Reading a minibinder's interface with a ubiquitin-like domain

The surface under this binder is a stretch of beta strands and neighbouring loops, where greasy side chains lie among charged ones. It belongs to a ubiquitin-like domain-containing protein from lamiid plants, and a 94-residue minibinder covers it with its second and third helices.

Target sequence: MAAVARGRKMKIKVESLLSAEFYVEMKETQKVADLLKIIKRMWGDKDDYFCLYHSSAKMQSDKPLFEYNIRDGSVVKVALFVESP

Starting binder: EKELIKKAEKLIKALSKLLDEAEKENKGSKELDKKILKFYEQNVLDMLDLLQQMKELKKNNPEAKRIYKRLLKLMKQFHKLVRKALKKLRKKKQ

Predicted complex (target, then binder):
Amino acid sequence: MAAVARGRKMKIKVESLLSAEFYVEMKETQKVADLLKIIKRMWGDKDDYFCLYHSSAKMQSDKPLFEYNIRDGSVVKVALFVESP
Amino acid sequence: EKELIKKAEKLIKALSKLLDEAEKENKGSKELDKKILKFYEQNVLDMLDLLQQMKELKKNNPEAKRIYKRLLKLMKQFHKLVRKALKKLRKKKQ
């Protein structure tokens, strides 16, 4: 059951203040870093570092998407990374 | 509905103030850059949520539609300020 769900493709809505929202199709077993790659490719700006959020939880790049309970239709919010002093 | 419009108008006022401060300084200052980044970090998720809520509300509310358009314009301008401030901050840390 869980293994089958992990292999299924899902559509994720990506929201940001940076650009118009878009959808990306991914498997839940893919990493947050893979989603970050797609976002950087879509915007093409090498100087931007991003933070990703799902349900106000900041997502870690080395974790799979299923760690954050991301499902088909889930919304991921993108913000610019602001380095604290 | 009225609470959302109030929140949006409050945000418009806050963003307008920051944009006016940035325009007056032209090149910005370290203090203004910190103020811009702090505001962004503290409010970005709430601003995103509000924008989405206003996007839904505008479908049936002409006042909300006008406010949404204004908010989008201001957020685009504010985002440029945030990127500029981040670029300066990262340059100095290197």
């Amino acid at each position: 059951m869980a293994a089958v769900a992990r292999g299924r493709k899902m559509k994720i809505k990506v929201e940001s203040l940076l650009s118009a929202e878009f959808y990306v199709e991914m498997k839940e077993t893919q990493k947050v870093a893979d989603l970050l790659k797609i976002i950087k490719r879509m915007w093409g700006d090498k100087d931007d570092y991003f933070c990703l959020y799902h349900s106000s939880a900041k997502m870690q790049s080395d974790k799979p998407l299923f760690e954050y309970n991301i499902r088909d239709g889930s919304v991921v919010k993108v913000a610019l990374f602001v380095e604290s002093p | 509905e009225k609470e959302l419009i109030k929140k949006a108008e409050k945000l418009i006022k806050a963003l307008s103030k920051l944009l006016d401060e940035a325009e007056k300084e032209n090149k910005g200052s370290k203090e203004l850059d910190k103020k811009i980044l702090k505001f962004y970090e503290q409010n970005v998720l709430d601003m995103l949520d509000l924008l989405q809520q206003m996007k839904e509300l505008k479908k049936n509310n002409p006042e909300a539609k006008r406010i949404y358009k204004r908010l989008l314009k201001l957020m685009k301008q504010f985002h440029k300020l945030v990127r500029k401030a981040l670029k300066k901050l990262r340059k100095k840390k290197q």

Every structure and effect described here comes from computer prediction, and none is measured. Each candidate is compared with the baseline, the best design so far, and its mutations carry forward only if it improves on it. Mutated residues are always the binder's.

1. What happens with Y40M, L48T and R90V? Y40 rests on target A79, L80 and V82 and hydrogen-bonds to the L80 backbone. L48 lies against target E15, S16, L17 and K77, while R90 touches target Y49 and bonds to the D47 and F81 backbones. Result: Predicted binding is much weaker, and no reliable pose emerges. Shrinking three well-connected side chains probably removes too much support, though their shares cannot be separated.

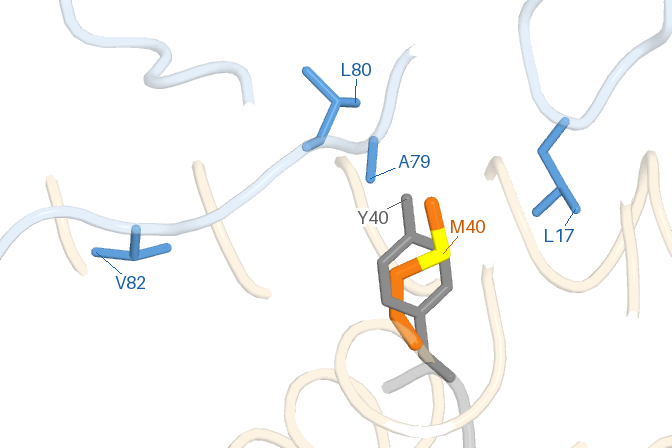
Y40M beside target L17, A79, L80 and V82, with the old side chain gray, the new one orange and target residues blue. Each close-up shows one of several predicted models, with close polar atoms joined by dashes; the discussion ignores those that don't recur across predictions.

2. How do L51Y and K76E fare? L51 only grazes target L17, and K76 has no lasting partner. Result: The modelled interaction gets stronger, and both mutations enter the baseline. Y51 packs against target L17, while E76 finds no steady contact. The larger ring plausibly covers that leucine better, although a few contacts fade elsewhere and neither mutation is tested alone.

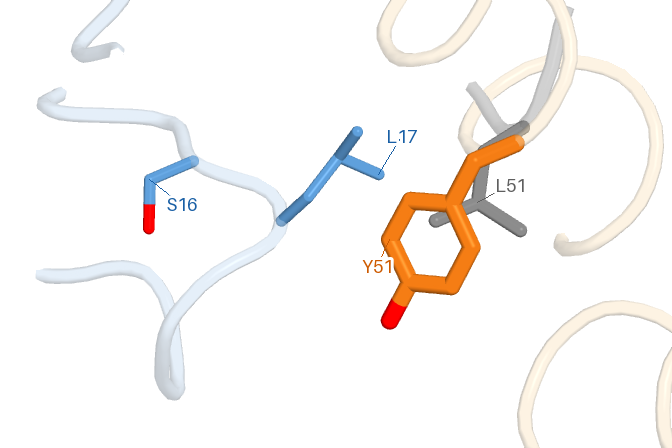
L51Y with target S16 and L17.

3. What follows from E41S, L45D and D49T? E41 brushes target V82, L45 leans on target Y53 and K77, and D49 forms a salt bridge with that lysine. Result: This is a far poorer predicted binder. Yet S41 packs on target V82, T49 hydrogen-bonds to K77, and D45 touches Y53, bonds to S56 and pairs with K77. The new polar bonds may not repay the cost of stripping water from an aspartate, and binder M47 and L48 lose packing as well.

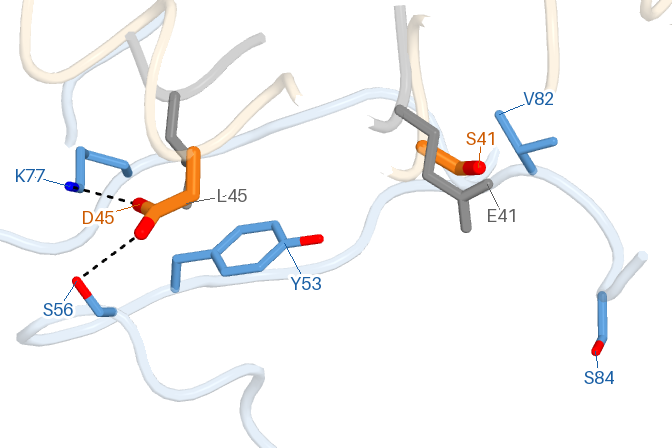
L45D and E41S with target Y53, S56, K77 and V82.

4. What do Y40W and K87P do? Y40 sits on target A79, L80 and V82, whereas K87, in the third helix, hardly reaches target D47. Result: The pair is predicted to be very harmful, leaving no dependable pose. Proline lacks the backbone hydrogen a helix needs and may distort this one, but the bulkier tryptophan could also contribute.

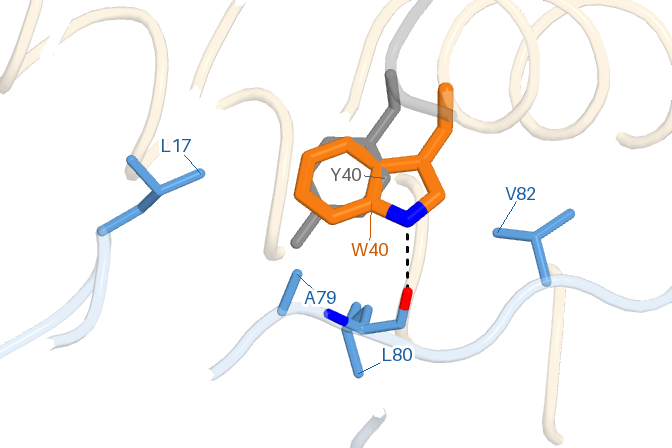
Y40W with target L17, A79, L80 and V82.

5. How does the binder respond to L48K and K55Q? L48 nestles among target E15, S16, L17 and K77, and K55 pairs with target E21. Result: Predicted binding is much weaker, with the binder's placement uncertain. A lysine at 48 would put a charge beside target L17 and the like-charged K77, a likely liability, while glutamine at 55 cannot form a salt bridge.

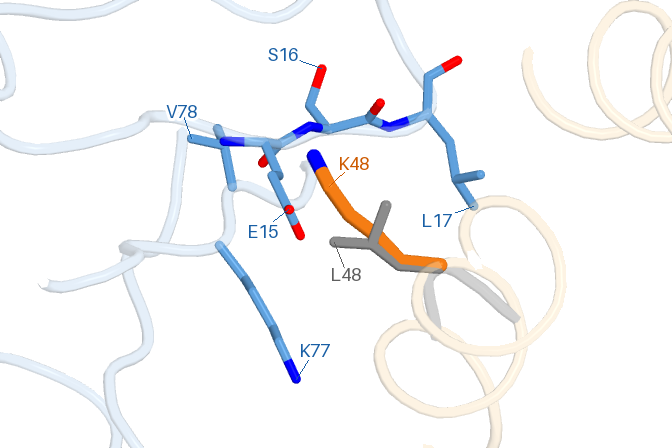
L48K, overlaid on the earlier pose, with target E15, S16, L17 and K77.

6. What comes of I36L, E41Q, L48I and E56R? I36 and E56 make no lasting contact, E41 skims target V82, and L48 occupies the site bounded by target E15, S16, L17 and K77. Result: The candidate is a better predicted binder and becomes the baseline. I48 keeps the same neighbours, Q41 packs on target V82 and bonds to its backbone, and L36 and R56 have no steady partners. Binder Y51 and M75 now reach target L18. Closer packing may explain the gain, but no single mutation can claim it.

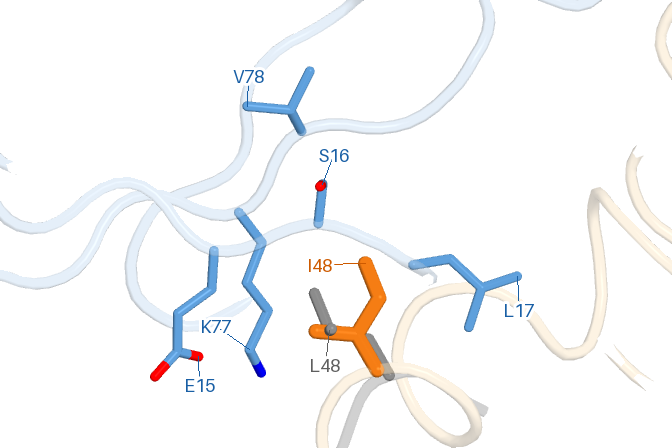
L48I with target E15, S16, L17 and K77.

7. Where do K55L and L72V lead? K55 holds a salt bridge to target E21, and L72 just brushes target L18. Result: Predicted binding is stronger, so both are kept. L55 has no steady contact and V72 remains marginal, but binder Q52 gains hydrogen bonds to the target's S16 and S19 backbones. The salt bridge appears dispensable, and the benefit may come indirectly from a better seating of that loop.

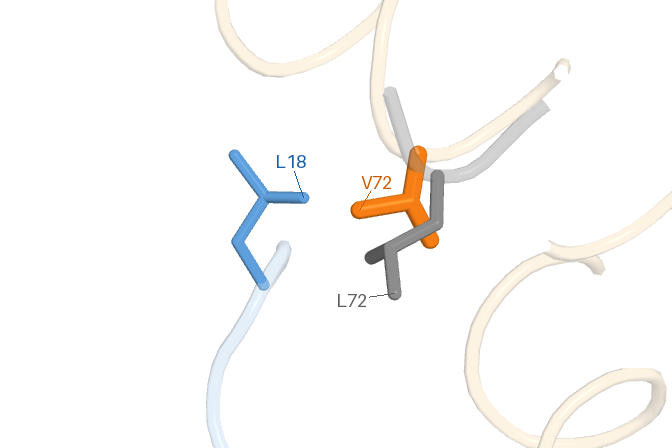
L72V with target L18.

8. What is the effect of S16E and M75A? The binder's S16, in the first helix, has no regular partner, while M75 covers target L17 and L18. Result: The modelled interaction gets much weaker. Binder E16 stays out of contact, and A75 scarcely reaches target L18. Binder Y51 loses that leucine too, and Q52 loses its backbone bonds, suggesting that methionine's long nonpolar chain helps hold the whole loop.

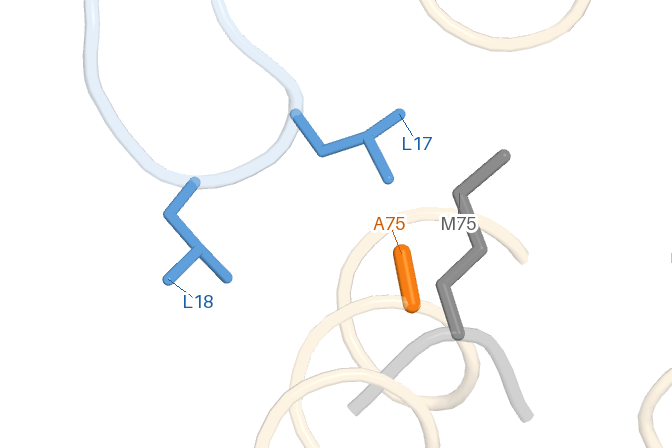
M75A with target L17 and L18.

9. What about Y40A and Q52D? Y40 spans target A79, L80 and V82, and Q52 touches target E15 while bonding to the S16 and S19 backbones. Result: The candidate is a much poorer predicted binder, without a trustworthy pose. Either mutation could be responsible: alanine gives up the ring, and aspartate replaces a hydrogen-bond donor with a negative charge near target E15.

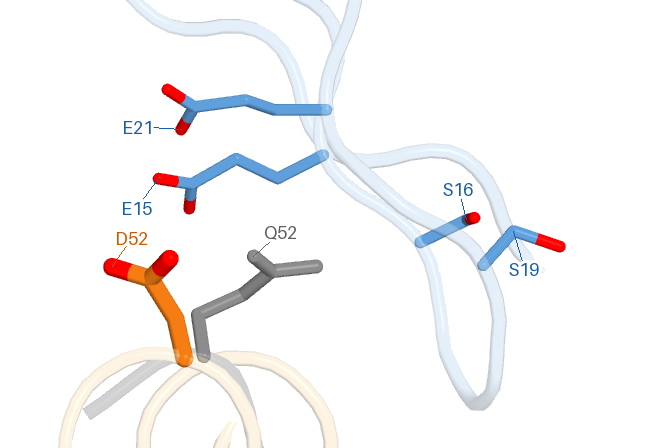
Q52D, overlaid on the earlier pose, with target E15, S16, S19 and E21.

10. How do L45F, I48L, R56F and K93M play out? L45 contacts target Y53, S56 and K77, and I48 contacts target E15, S16, L17 and K77. R56 grazes target E15 and E21, and K93 grazes target E83 and S84. Result: Together they are predicted to be very harmful. F45 trades target S56 for A79, L48 keeps the same neighbours, F56 has no steady contact and M93 stays peripheral. Leucine served at 48 in earlier baselines, so suspicion falls more on the rings, but the contacts do not settle the cause.

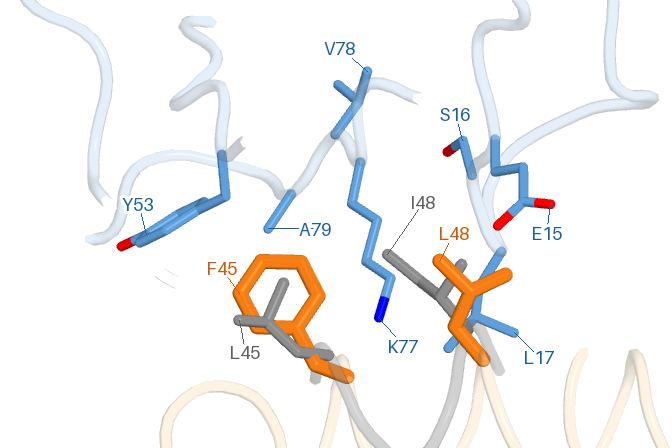
I48L and L45F with target E15, L17, Y53, K77 and A79.

11. What changes with E1S, L18I and D20K? These binder residues lie at the chain's start and in the first helix, and none steadily touches the target. Result: Predicted binding is stronger, and all three join the baseline. The new side chains also stay off the interface, but binder R56 gains a salt bridge with target E21. A more positive binder may suit the acidic groups on this surface, though direct contacts offer little explanation.

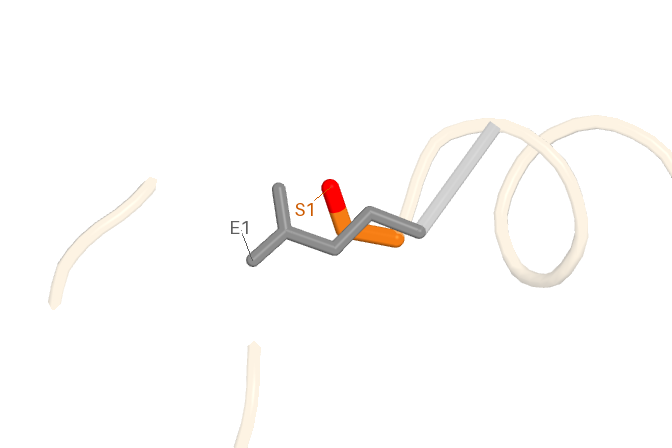
E1S, with no target residue near enough to be drawn.

12. How do Y40W and M47W compare with the baseline? Y40 lies across target A79, L80 and V82, and M47 rests on target L17. Result: The modelled interaction gets weaker. W40 keeps target L80 and its backbone bond but exchanges A79 and V82 for L17, which W47 hardly touches. Binder R90 also loses target E83. The large rings seem to fit less well. Since W40 can adopt a pose here, proline may have caused much of the trouble in candidate 4.

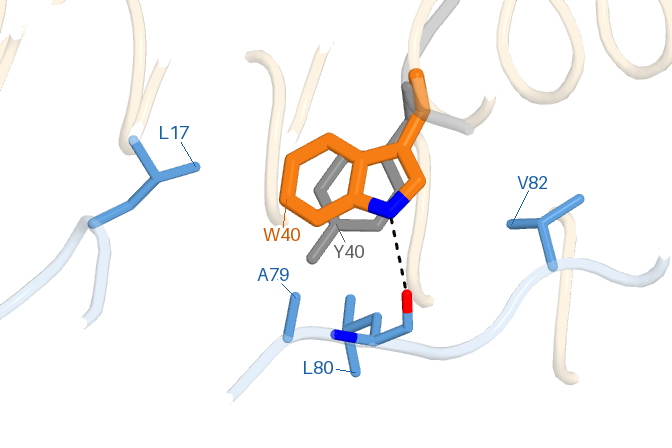
Y40W with target L17, A79, L80 and V82.

13. What happens with Q41T, D49L, Y51F and R90G? Q41 touches target V82, D49 pairs with target K77 near the like-charged E15, and Y51 covers target L17, L18 and S19. R90 bonds to the target's D47 and F81 backbones, rests on Y49 and pairs with E83. Result: This is a poorer predicted binder. T41 and F51 preserve their packing, but L49 only skims target K77 and G90 loses its hold. The missing salt bridges and hydrogen bonds are the likelier cause.

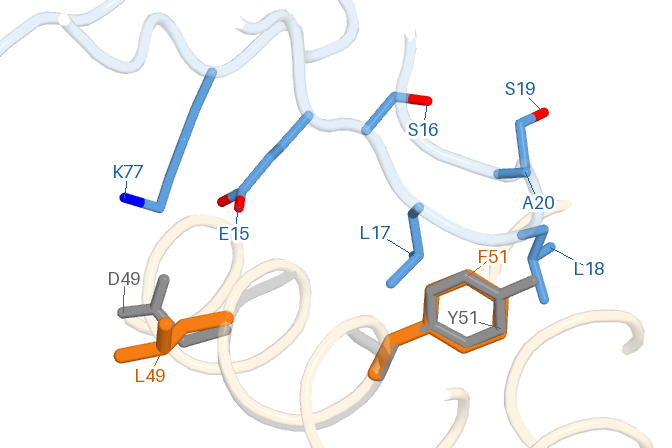
Y51F and D49L with target E15, L17, L18, S19 and K77.

14. What do M47I and L86Q bring? M47 lies on target L17, and L86 on target L80 and V82. Result: Predicted binding is far weaker. I47 still meets target L17, while Q86 keeps V82, leaves L80 and bonds to the E83 backbone. Binder Y51, M75 and E76 all lose target L18. A polar amide probably suits the greasy patch poorly, though the branched isoleucine may also shift the fit.

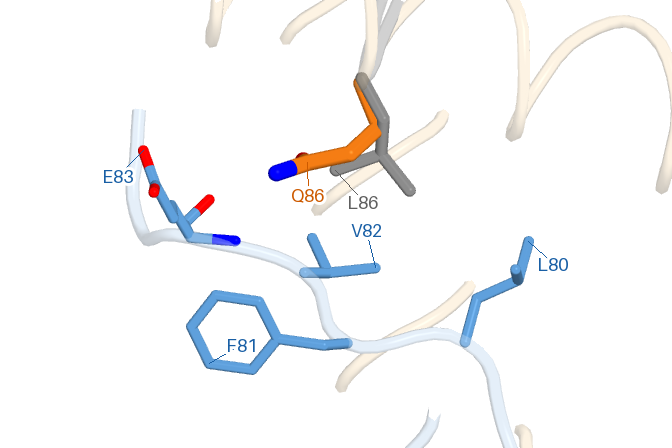
L86Q with target L80, F81, V82 and E83.

15. How do Y51W, Q52L, L55W and R90F fare? Y51 covers target L17 to S19, Q52 bonds to the target's S16 and S19 backbones, L55 now touches target A20, and R90 reaches target D47, Y49, F81 and E83. Result: The set is predicted to be very harmful, and no convincing pose remains. Leucine and phenylalanine side chains cannot supply the former hydrogen bonds, and the tryptophans may crowd the loop.

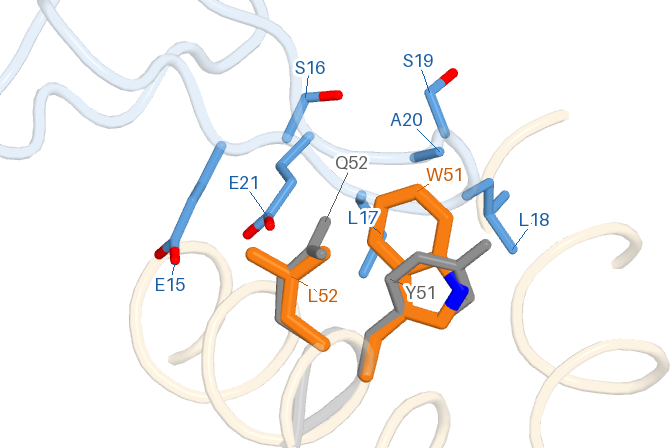
Y51W and Q52L, overlaid on the earlier pose, with target S16, L17, L18 and S19.

16. What follows from I48K, Q52R and V72G? I48 sits among target E15, S16, L17 and K77, Q52 holds the neighbouring loop's backbone, and V72 brushes target L18. Result: The modelled interaction gets far weaker, with no clear placement. As in candidate 5, lysine at 48 is a suspect, but arginine may also misfit at 52 and glycine may loosen the third helix.

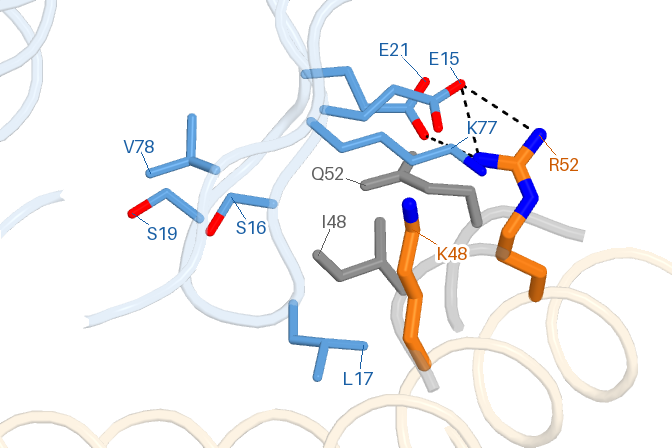
I48K and Q52R with target E15, S16, L17, S19 and K77.

The best design is candidate 11, a far better predicted binder than the start, with a confidently modelled interface. It carries E1S, L18I, D20K, I36L, E41Q, L48I, L51Y, K55L, E56R, L72V and K76E.

Final binder: SKELIKKAEKLIKALSKILKEAEKENKGSKELDKKLLKFYQQNVLDMIDLYQQMLRLKKNNPEAKRIYKRLVKLMEQFHKLVRKALKKLRKKKQ

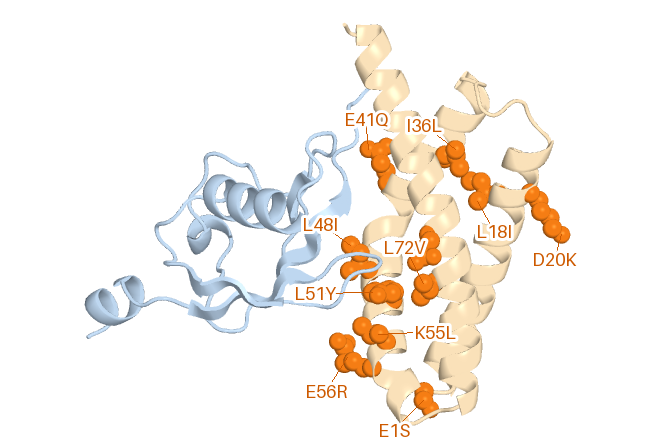
The final complex, with the target pale blue, the binder pale orange and side chains that differ from the start as orange spheres.

So what does this target want? Because mutations always come in groups, each preference is an inference. The predictions favor nonpolar cover on two patches. Around target L17 and L18, that means methionine at binder positions 47 and 75, isoleucine or leucine at 48 and an aromatic ring such as tyrosine at 51. Across target A79, L80 and V82, it means tyrosine at 40 and leucine at 86, with leucine at 45 covering target Y53 nearby.

Around these patches, the predictions favor well-placed polar groups: binder Q52 for the target's loop backbone, D49 for target K77, and R90 for target E83 and nearby backbone. Binder R56 and R83 add salt bridges to acidic target residues. The predictions disfavor charge at binder positions 45 and 48, a polar side chain at 86, shrinking 40 or 75, replacing Q52, crowding the interface with tryptophan, and putting proline or glycine in the third helix.